Mutating a nanobody against a DUF4304 protein

The target is a DUF4304 domain-containing protein from Alphaproteobacteria.

Target sequence: MFDAQAIDETALRRGFQRKGKTYWMRRTDDFVQLVNLQGSAWSSSQTYLNFGMWPLALGEPKSLAESKMMFRTRAEDLGAADPDALFDAADRLQSLRDLRAALAARSVSGLVSVELRRLLDG

Starting nanobody, numbered sequentially along the chain: QVQLVETGGGLVQAGGSLRLSCAASGNIDSIAQEGWYRQAPGKQRELVAAIRPGDRTKYADSVQGRFTISRDNAKNAVYLQMNSLTPEDTAVYFCNAVGWNFALDDDRAHYWGQGTQVTVSS

Co-folded model of the target and the binder:
């Protein structure tokens, strides 16, 4: 189970800005990065720590909703067992080159939109 | 979206070894976990071994130390090396992939191979 206060403390140290109660956002050279703490609809004791990215090469995102990100994943898919490990993974995914290499090495997985895949392949 | 093709099942003497292979194709970037399940007659299907991004592995207690899951990223293939086999390992073995779909929140899809019979004679 993830703790929102621990997430907030770590996120702020890593240069993320809090957006409401359960969202944190940061810009890198290539991405808007988004972290979101989500409760499970299935289990009241289950939470998910979501990570998403919008590639700035496609312009500014019109929405910062997690569901609208062009790379979408979760902490467990980044190999992150706690908030510090998630933010370490985010720090390793700051450029298109970083994401391309990580996907090719199968060190991360997630949803990749058609538009983002074209950028990664180009 | 993800297709799985299995090979390697068969008949083997107790104490012997067998290697199962599973090749994945389709939307590989979305795969969050690959693994093997098995189902013996009259029993429920159970997880045998799983591998996640970054080569993080998990094993059922009954196979720990005897079975090894691995992945060849160049071939998009997952392997199960089964050593020190006993008649209790007799089952149909299924390759499994868990991947992202486009549904928010509970956004996993399971993909299954056709199953391959492993029979361990005493």
């Amino acid at each position: 189970m993830f703790d929102a206060q621990a997430i907030d403390e770590t996120a702020l140290r890593r240069g993320f800005q809090r957006k409401g109660k359960t969202y944190w956002m940061r810009r890198t050279d290539d991405f808007v990065q988004l972290v979101n703490l989500q409760g499970s609809a299935w289990s009241s004791s289950q939470t998910y720590l979501n990570f998403g990215m919008w590639p700035l090469a496609l312009g500014e995102p019109k929405s910062l909703a997690e569901s609208k990100m062009m790379f979408r994943t979760r902490a467990e898919d980044l190999g992150a067992a706690d908030p510090d490990a998630l933010f370490d993974a985010a720090d390793r995914l700051q450029s298109l080159r970083d994401l391309r290499a990580a996907l090719a090495a199968r060190s991360v997985s997630g949803l990749v939109s058609v538009e983002l895949r074209r950028l990664l392949d180009g | 979206q993800v297709q799985l093709v299995e090979t390697g099942g068969g008949l083997v003497q107790a104490g012997g070894s067998l290697r199962l292979s599973c090749a994945a194709s389709g939307n590989i970037d979305s795969i969050a976990q690959e693994g093997w399940y098995r189902q013996a007659p009259g029993k429920q299907r159970e997880l045998v071994a799983a591998i996640r991004p970054g080569d993080r592995t998990k094993y059922a207690d009954s196979v720990q130390g005897r079975f090894t899951i691995s992945r060849d990223n160049a071939k998009n293939a997952v392997y199960l090396q089964m050593n020190s086999l006993t008649p209790e390992d007799t089952a149909v073995y299924f390759c499994n992939a868990v991947g992202w779909n486009f549904a928010l929140d509970d956004d996993r899809a399971h993909y299954w191979g056709q199953g391959t019979q492993v029979t361990v004679s005493s």

All structures and binding changes here are computed predictions, not laboratory observations.

What happens if we mutate the starting nanobody, our first template, from Pro53 to Asp in CDR2 and Asn101 to Lys in CDR3?

Result: The variant is predicted to bind far more weakly, with no reliable pose. Pro53 rested against the target's Ser107 and Val108, while Asn101 had no stable partner. Charge may suit that snug site poorly, but the two effects cannot be separated.

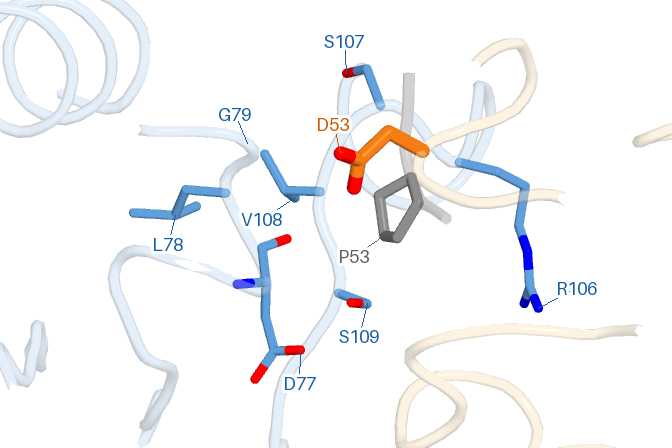
Pro53 to Asp near target Ser107 and Val108, with the old side chain gray, the new one orange and target residues blue. Here and below, any dashes link polar atoms that lie close in one sampled model; some don't hold up in repeat predictions, and the text doesn't count them.

How about Ile31 to Glu, Arg56 to Gly and Asp107 to Thr, one in each CDR?

Result: Predicted binding is much weaker, and the placement is uncertain. The original residues hydrogen-bonded to the target's Ser109 and Glu76 and formed a salt bridge with its Arg74, respectively, so several polar links are at risk together.

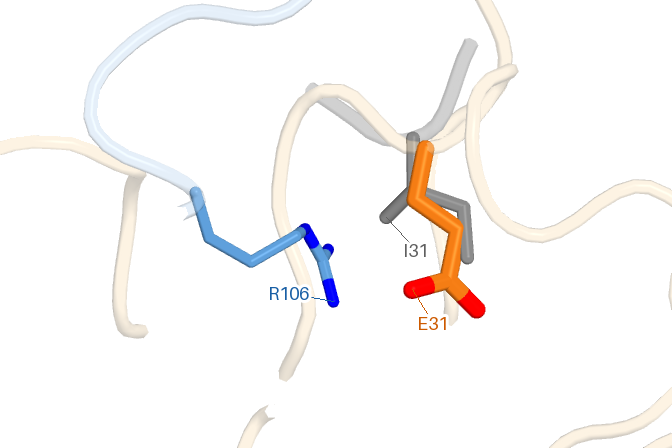
Ile31 to Glu, overlaid on the template's pose, near target Arg106.

Does Leu104 to Asp in CDR3 matter?

Result: Predicted binding is essentially unchanged, and the template stays. Leucine had no lasting contact and aspartate only grazes the target's Trp42, suggesting a peripheral position.

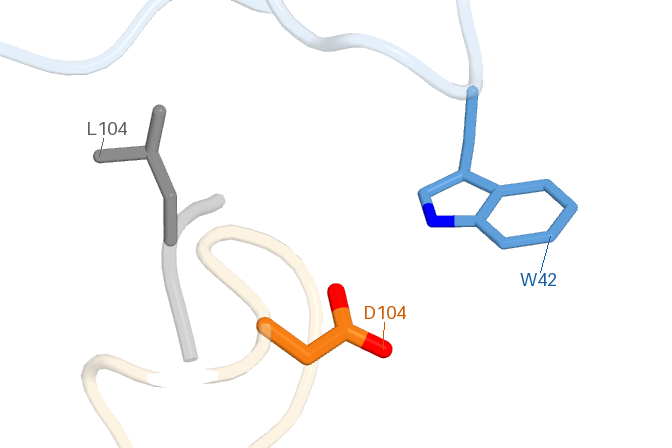
Leu104 to Asp near target Trp42, with the old binder placed on the new pose.

What follows from Pro53 to Gly and Arg56 to Lys in CDR2, with Trp100 to Arg in CDR3?

Result: This variant is predicted to bind far more weakly and finds no convincing pose. Trp100 lay against the target's Thr73, Arg74, Gly110 and Leu111 and hydrogen-bonded to Asp77. Losing its ring may hurt, but both CDR2 mutations also replace contacting residues.

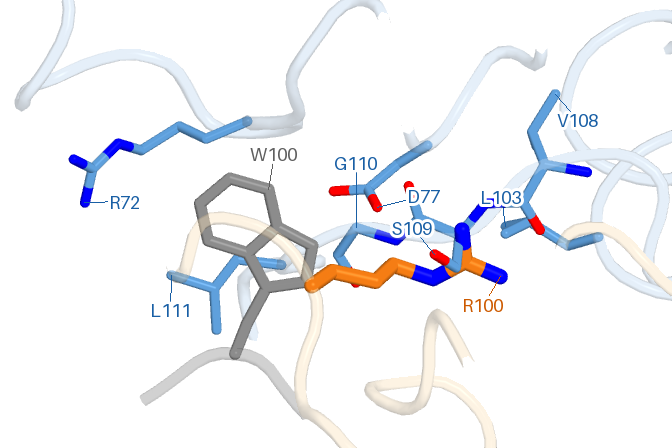
Trp100 to Arg, overlaid on the template's pose, near target Asp77, Gly110 and Leu111.

What does one added hydroxyl do, with Ala32 to Ser in CDR1?

Result: The nanobody is predicted to bind more tightly, and this variant becomes the template. Alanine only brushed the target's Asp77 and Ser109. Serine hydrogen-bonds to Asp77, probably helping by giving the carboxylate a partner with little added bulk.

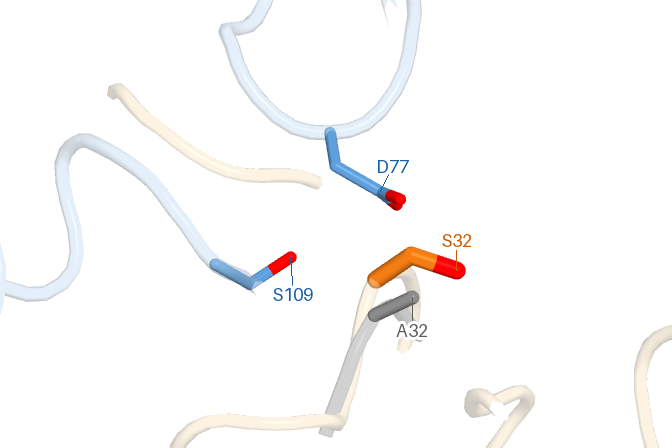
Ala32 to Ser beside target Asp77 and Ser109.

And Trp100 to Arg on its own?

Result: It is predicted to bind more weakly. Arginine forms salt bridges with the target's Glu76 and Asp77, but sits near positive Arg74 and gives up tryptophan's packing on Thr73, Gly110 and Leu111. Some CDR1 and CDR2 contacts also disappear, and here the losses apparently outweigh the gains.

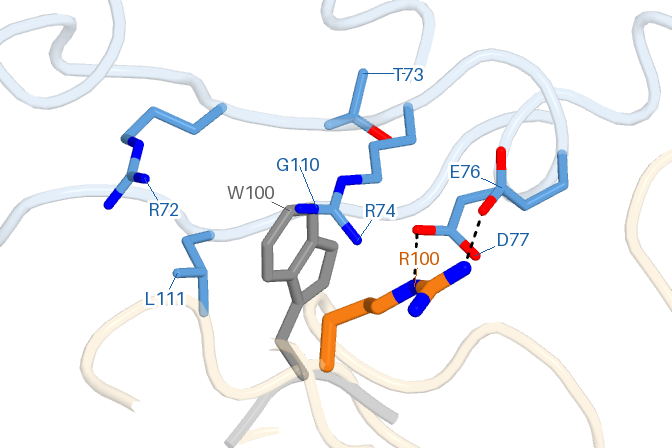
Trp100 to Arg among target Arg74, Glu76, Asp77 and Leu111.

What if Pro53 to Lys accompanies Asp107 to Met?

Result: Modelled binding weakens sharply. Lys53 lies against the target's Asp77 instead of Ser107 and Val108, and the binder's neighboring Gly54 loses its backbone hydrogen bond to target Arg106. Position 107 makes little contact in either template or variant, so lysine is the likelier cause.

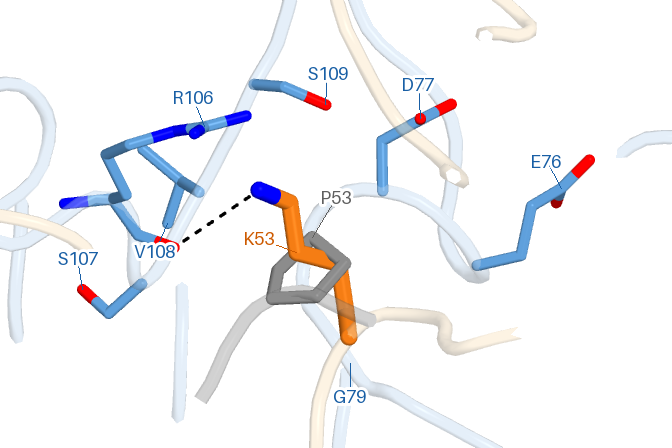
Pro53 to Lys near target Asp77, Ser107 and Val108.

How does Ser30 to His in CDR1 fare?

Result: It is predicted to bind about as tightly as the template, which we keep. Where serine skimmed the target's Ser109 to Leu111 loop, His30 makes a backbone hydrogen bond with Gly110. Contacts lost by binder Asp29, Pro53 and Arg56 may cancel that gain.

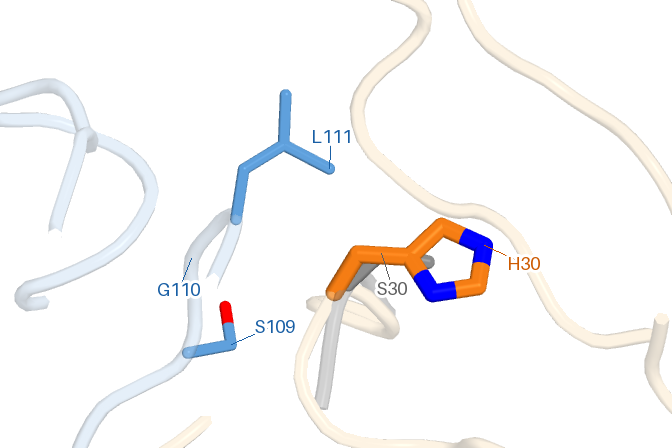
Ser30 to His beside target Ser109, Gly110 and Leu111.

What about Pro53 to Glu alone?

Result: Far weaker binding is predicted, with no dependable pose. This mutation isolates position 53, and suggests that a flexible, charged side chain cannot replace compact, nonpolar proline against the target's Ser107 and Val108.

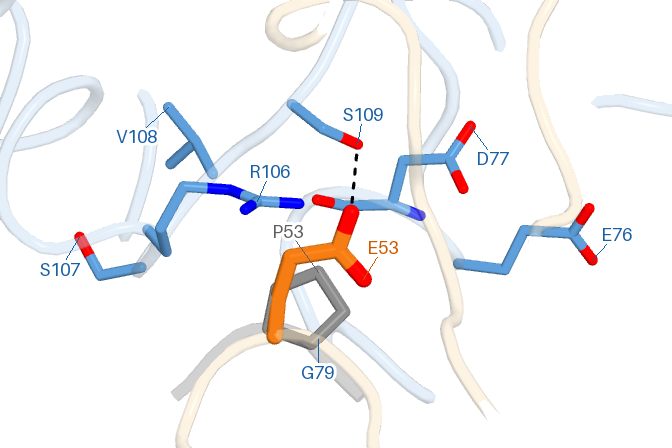
Pro53 to Glu near target Asp77, Ser107 and Val108.

Where do Asn27 to Ile, Gly54 to Tyr and Arg108 to Asn, spread across the CDRs, take us?

Result: The variant is predicted to bind much more weakly and cannot be placed reliably. Asn27 made little contact, but Gly54 bonded to the backbone of target Arg106, and Arg108 paired with target Glu76 and Asp77. Crowding by tyrosine and lost charge pairing are both plausible causes.

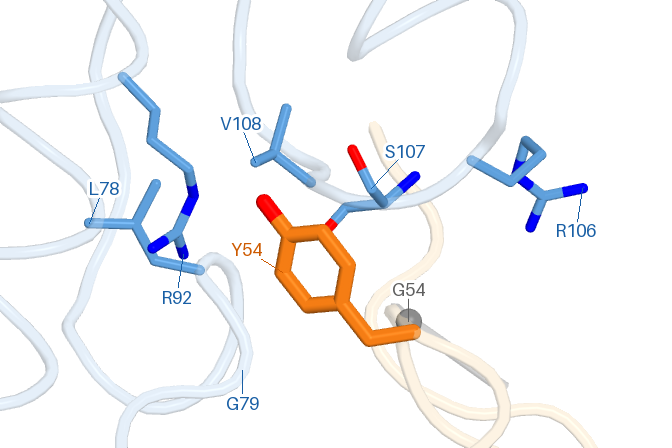
Gly54 to Tyr, overlaid on the template's pose, near target Arg106 and Ser107.

What comes of pairing Ile31 to Phe with Pro53 to Asn?

Result: Predicted binding falls steeply, leaving no trustworthy pose. Ile31 used its backbone to bond with the target's Ser109. A bulky ring could disturb that, and polar asparagine may replace proline's packing poorly.

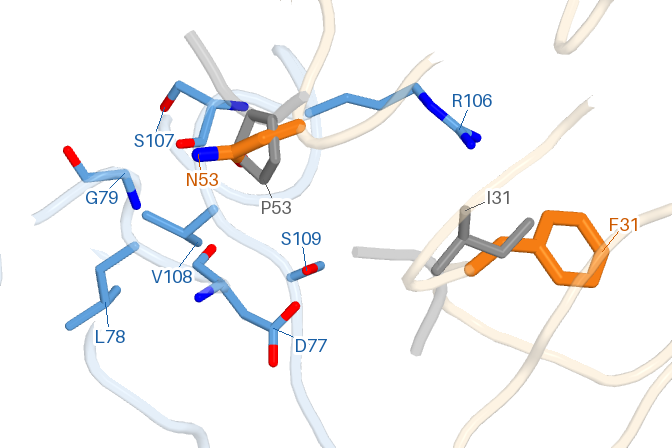
Pro53 to Asn and Ile31 to Phe near target Ser107, Val108 and Ser109.

What is the effect of Asp29 to Met in CDR1?

Result: The nanobody is predicted to bind more weakly. Methionine keeps the packing on target Leu103 and the backbone bond to Gly110, but merely rests against Arg117, where aspartate formed a salt bridge. The charge probably matters, although CDR2 also loses contacts.

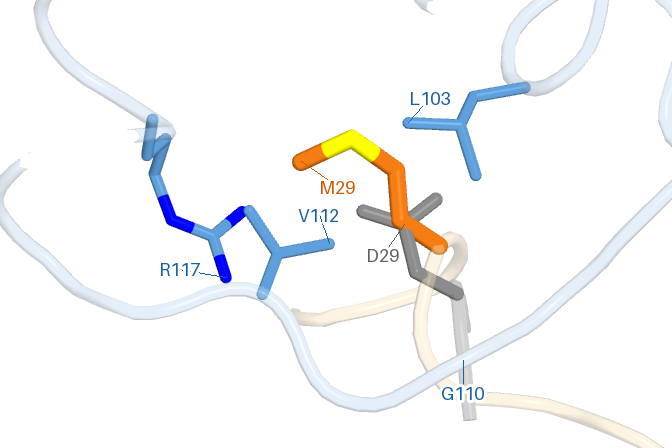
Asp29 to Met among target Leu103, Gly110 and Arg117.

What does reversing a CDR3 charge do, with Asp106 to Arg?

Result: Predicted binding holds level, and the template stands. Aspartate had a salt bridge and a backbone hydrogen bond with target Arg74, which arginine hardly contacts. Relief of repulsion from the target's Glu66 may compensate.

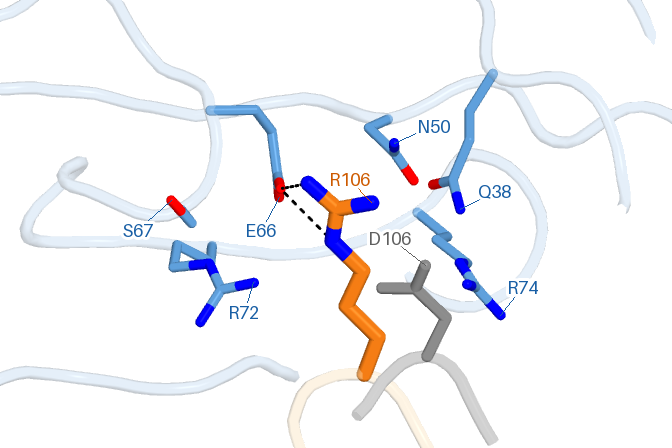
Asp106 to Arg near target Glu66 and Arg74.

How about Asn27 to Phe in CDR1, plus Phe102 to Gln and Asp106 to Tyr in CDR3?

Result: Together they weaken predicted binding. Phe27 finds no stable partner, Gln102 still meets target Leu111, and Tyr106 keeps the backbone bond to target Arg74 without the salt bridge. Glutamine may suit leucine less well than an aromatic ring does, but its effect is not isolated.

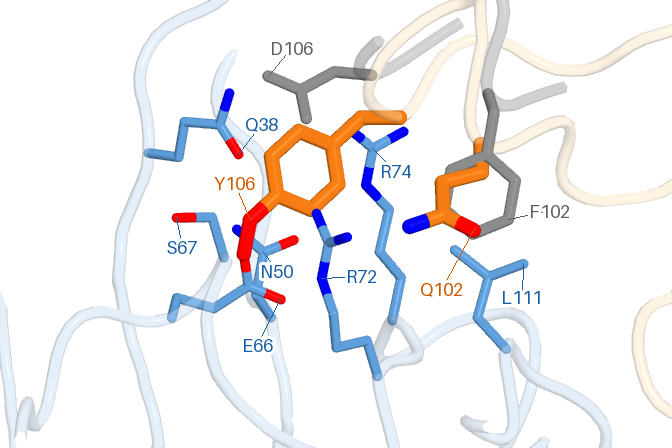
Asp106 to Tyr and Phe102 to Gln with target Arg74 and Leu111.

Does Ser30 to Asn make a difference?

Result: This variant is predicted to bind more weakly. Asparagine settles against target Leu111, which serine only skimmed, but binder Ile28 and Asp29 lose their packing on target Arg106 and Leu103. The local gain seems to cost the neighbors their fit.

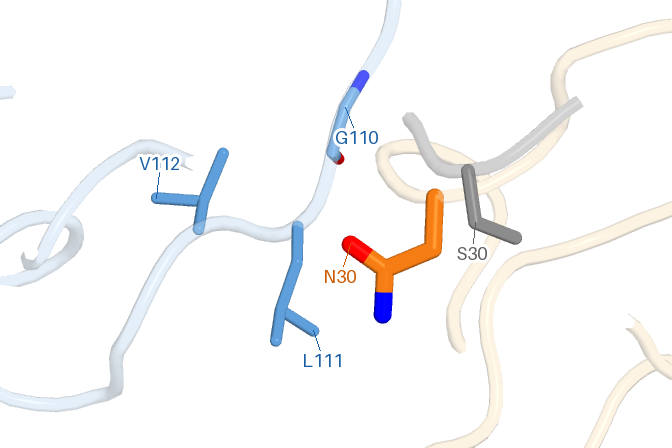
Ser30 to Asn beside target Gly110, Leu111 and Val112.

What of Ile28 to Asn in CDR1 with Asp107 to Glu in CDR3?

Result: Weaker binding is predicted. Isoleucine leaned on the target's Arg106, which asparagine scarcely reaches. Neither acid at binder position 107 has a steady partner, so lost nonpolar packing is the likelier explanation.

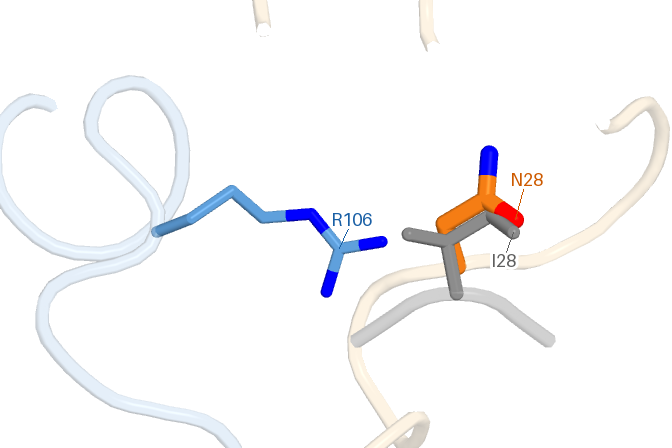
Ile28 to Asn beside target Arg106.

What happens with Pro53 to Val and Leu104 to Asp?

Result: The pair is predicted to bind more tightly, and both mutations enter the template. Valine keeps contact with target Val108 and trades Ser107 for Asp77 and Arg106, while hydrogen bonds rearrange elsewhere. Asp104 only grazes target Trp42 and was neutral earlier, so compact, nonpolar valine probably drives the gain.

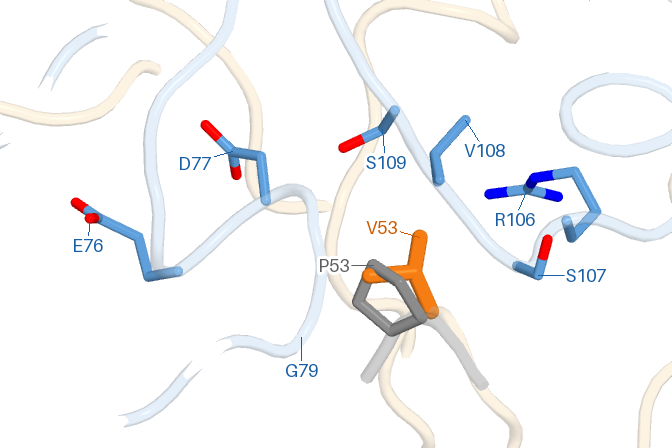
Pro53 to Val among target Asp77, Arg106 and Val108.

And Gly99 to Ala, Trp100 to Arg and Asp106 to Gly, all in CDR3?

Result: The variant is predicted to bind more tightly and becomes the template. Position 99 still has no steady contact. Arg100 gives up packing on target Thr73 and Leu111 for salt bridges with Glu76 and Asp77, while binder Phe102 gains target Arg72 and Thr73. Gly106 drops aspartate's contacts around target Trp42 and Tyr48 and bonds through its backbone to Arg74. Binder Ser32 now touches target Asp77 without a hydrogen bond. Since Arg100 alone weakened predicted binding, its value probably depends on the surrounding residues.

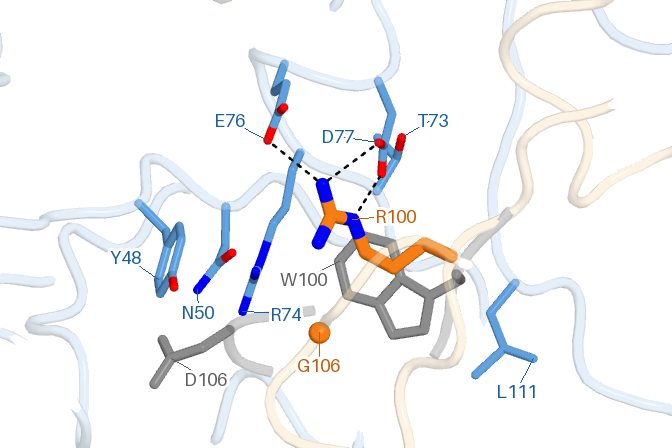
Trp100 to Arg and Asp106 to Gly near target Arg74, Glu76 and Asp77.

The best design overall is predicted to bind far more tightly than the start, with a confidently modelled interface. It carries Ala32 to Ser, Pro53 to Val, Gly99 to Ala, Trp100 to Arg, Leu104 to Asp and Asp106 to Gly.

Final sequence: QVQLVETGGGLVQAGGSLRLSCAASGNIDSISQEGWYRQAPGKQRELVAAIRVGDRTKYADSVQGRFTISRDNAKNAVYLQMNSLTPEDTAVYFCNAVARNFADDGDRAHYWGQGTQVTVSS

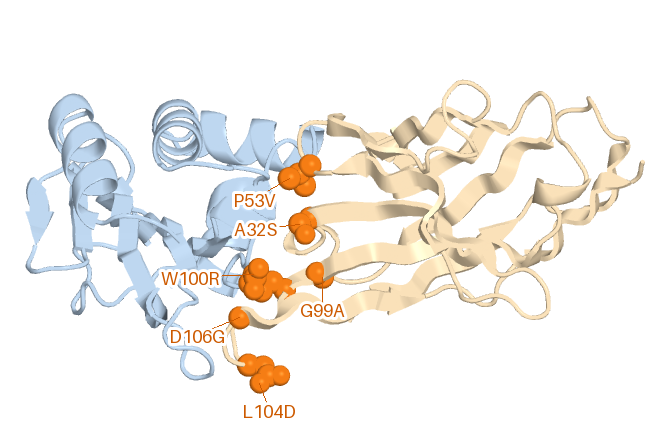
The final complex, with the target pale blue, the binder pale orange and mutated side chains as orange spheres.

So what does this target want? Along its stretch from Leu103 to Arg117, the predictions favor a close fit: compact, nonpolar valine at binder position 53 against Val108, glycine at 54 for a backbone bond, and an acid at 29 facing Arg117. Binder Ile28, Glu34, Arg71 and Asn73 surround target Arg106, though only Ile28 was varied.

At the target's acidic Glu76 and Asp77, they favor serine at binder position 32 and arginines at 100 and 108, with aromatic Phe102 covering target Thr73 and Leu111 nearby. Arg100 is favored only alongside the other final mutations, while binder positions 104 and 106 tolerate changes of charge.

The predictions argue against charged or polar residues at binder position 53, against removing the charge at 29, and against gaining one contact at the expense of neighboring packing.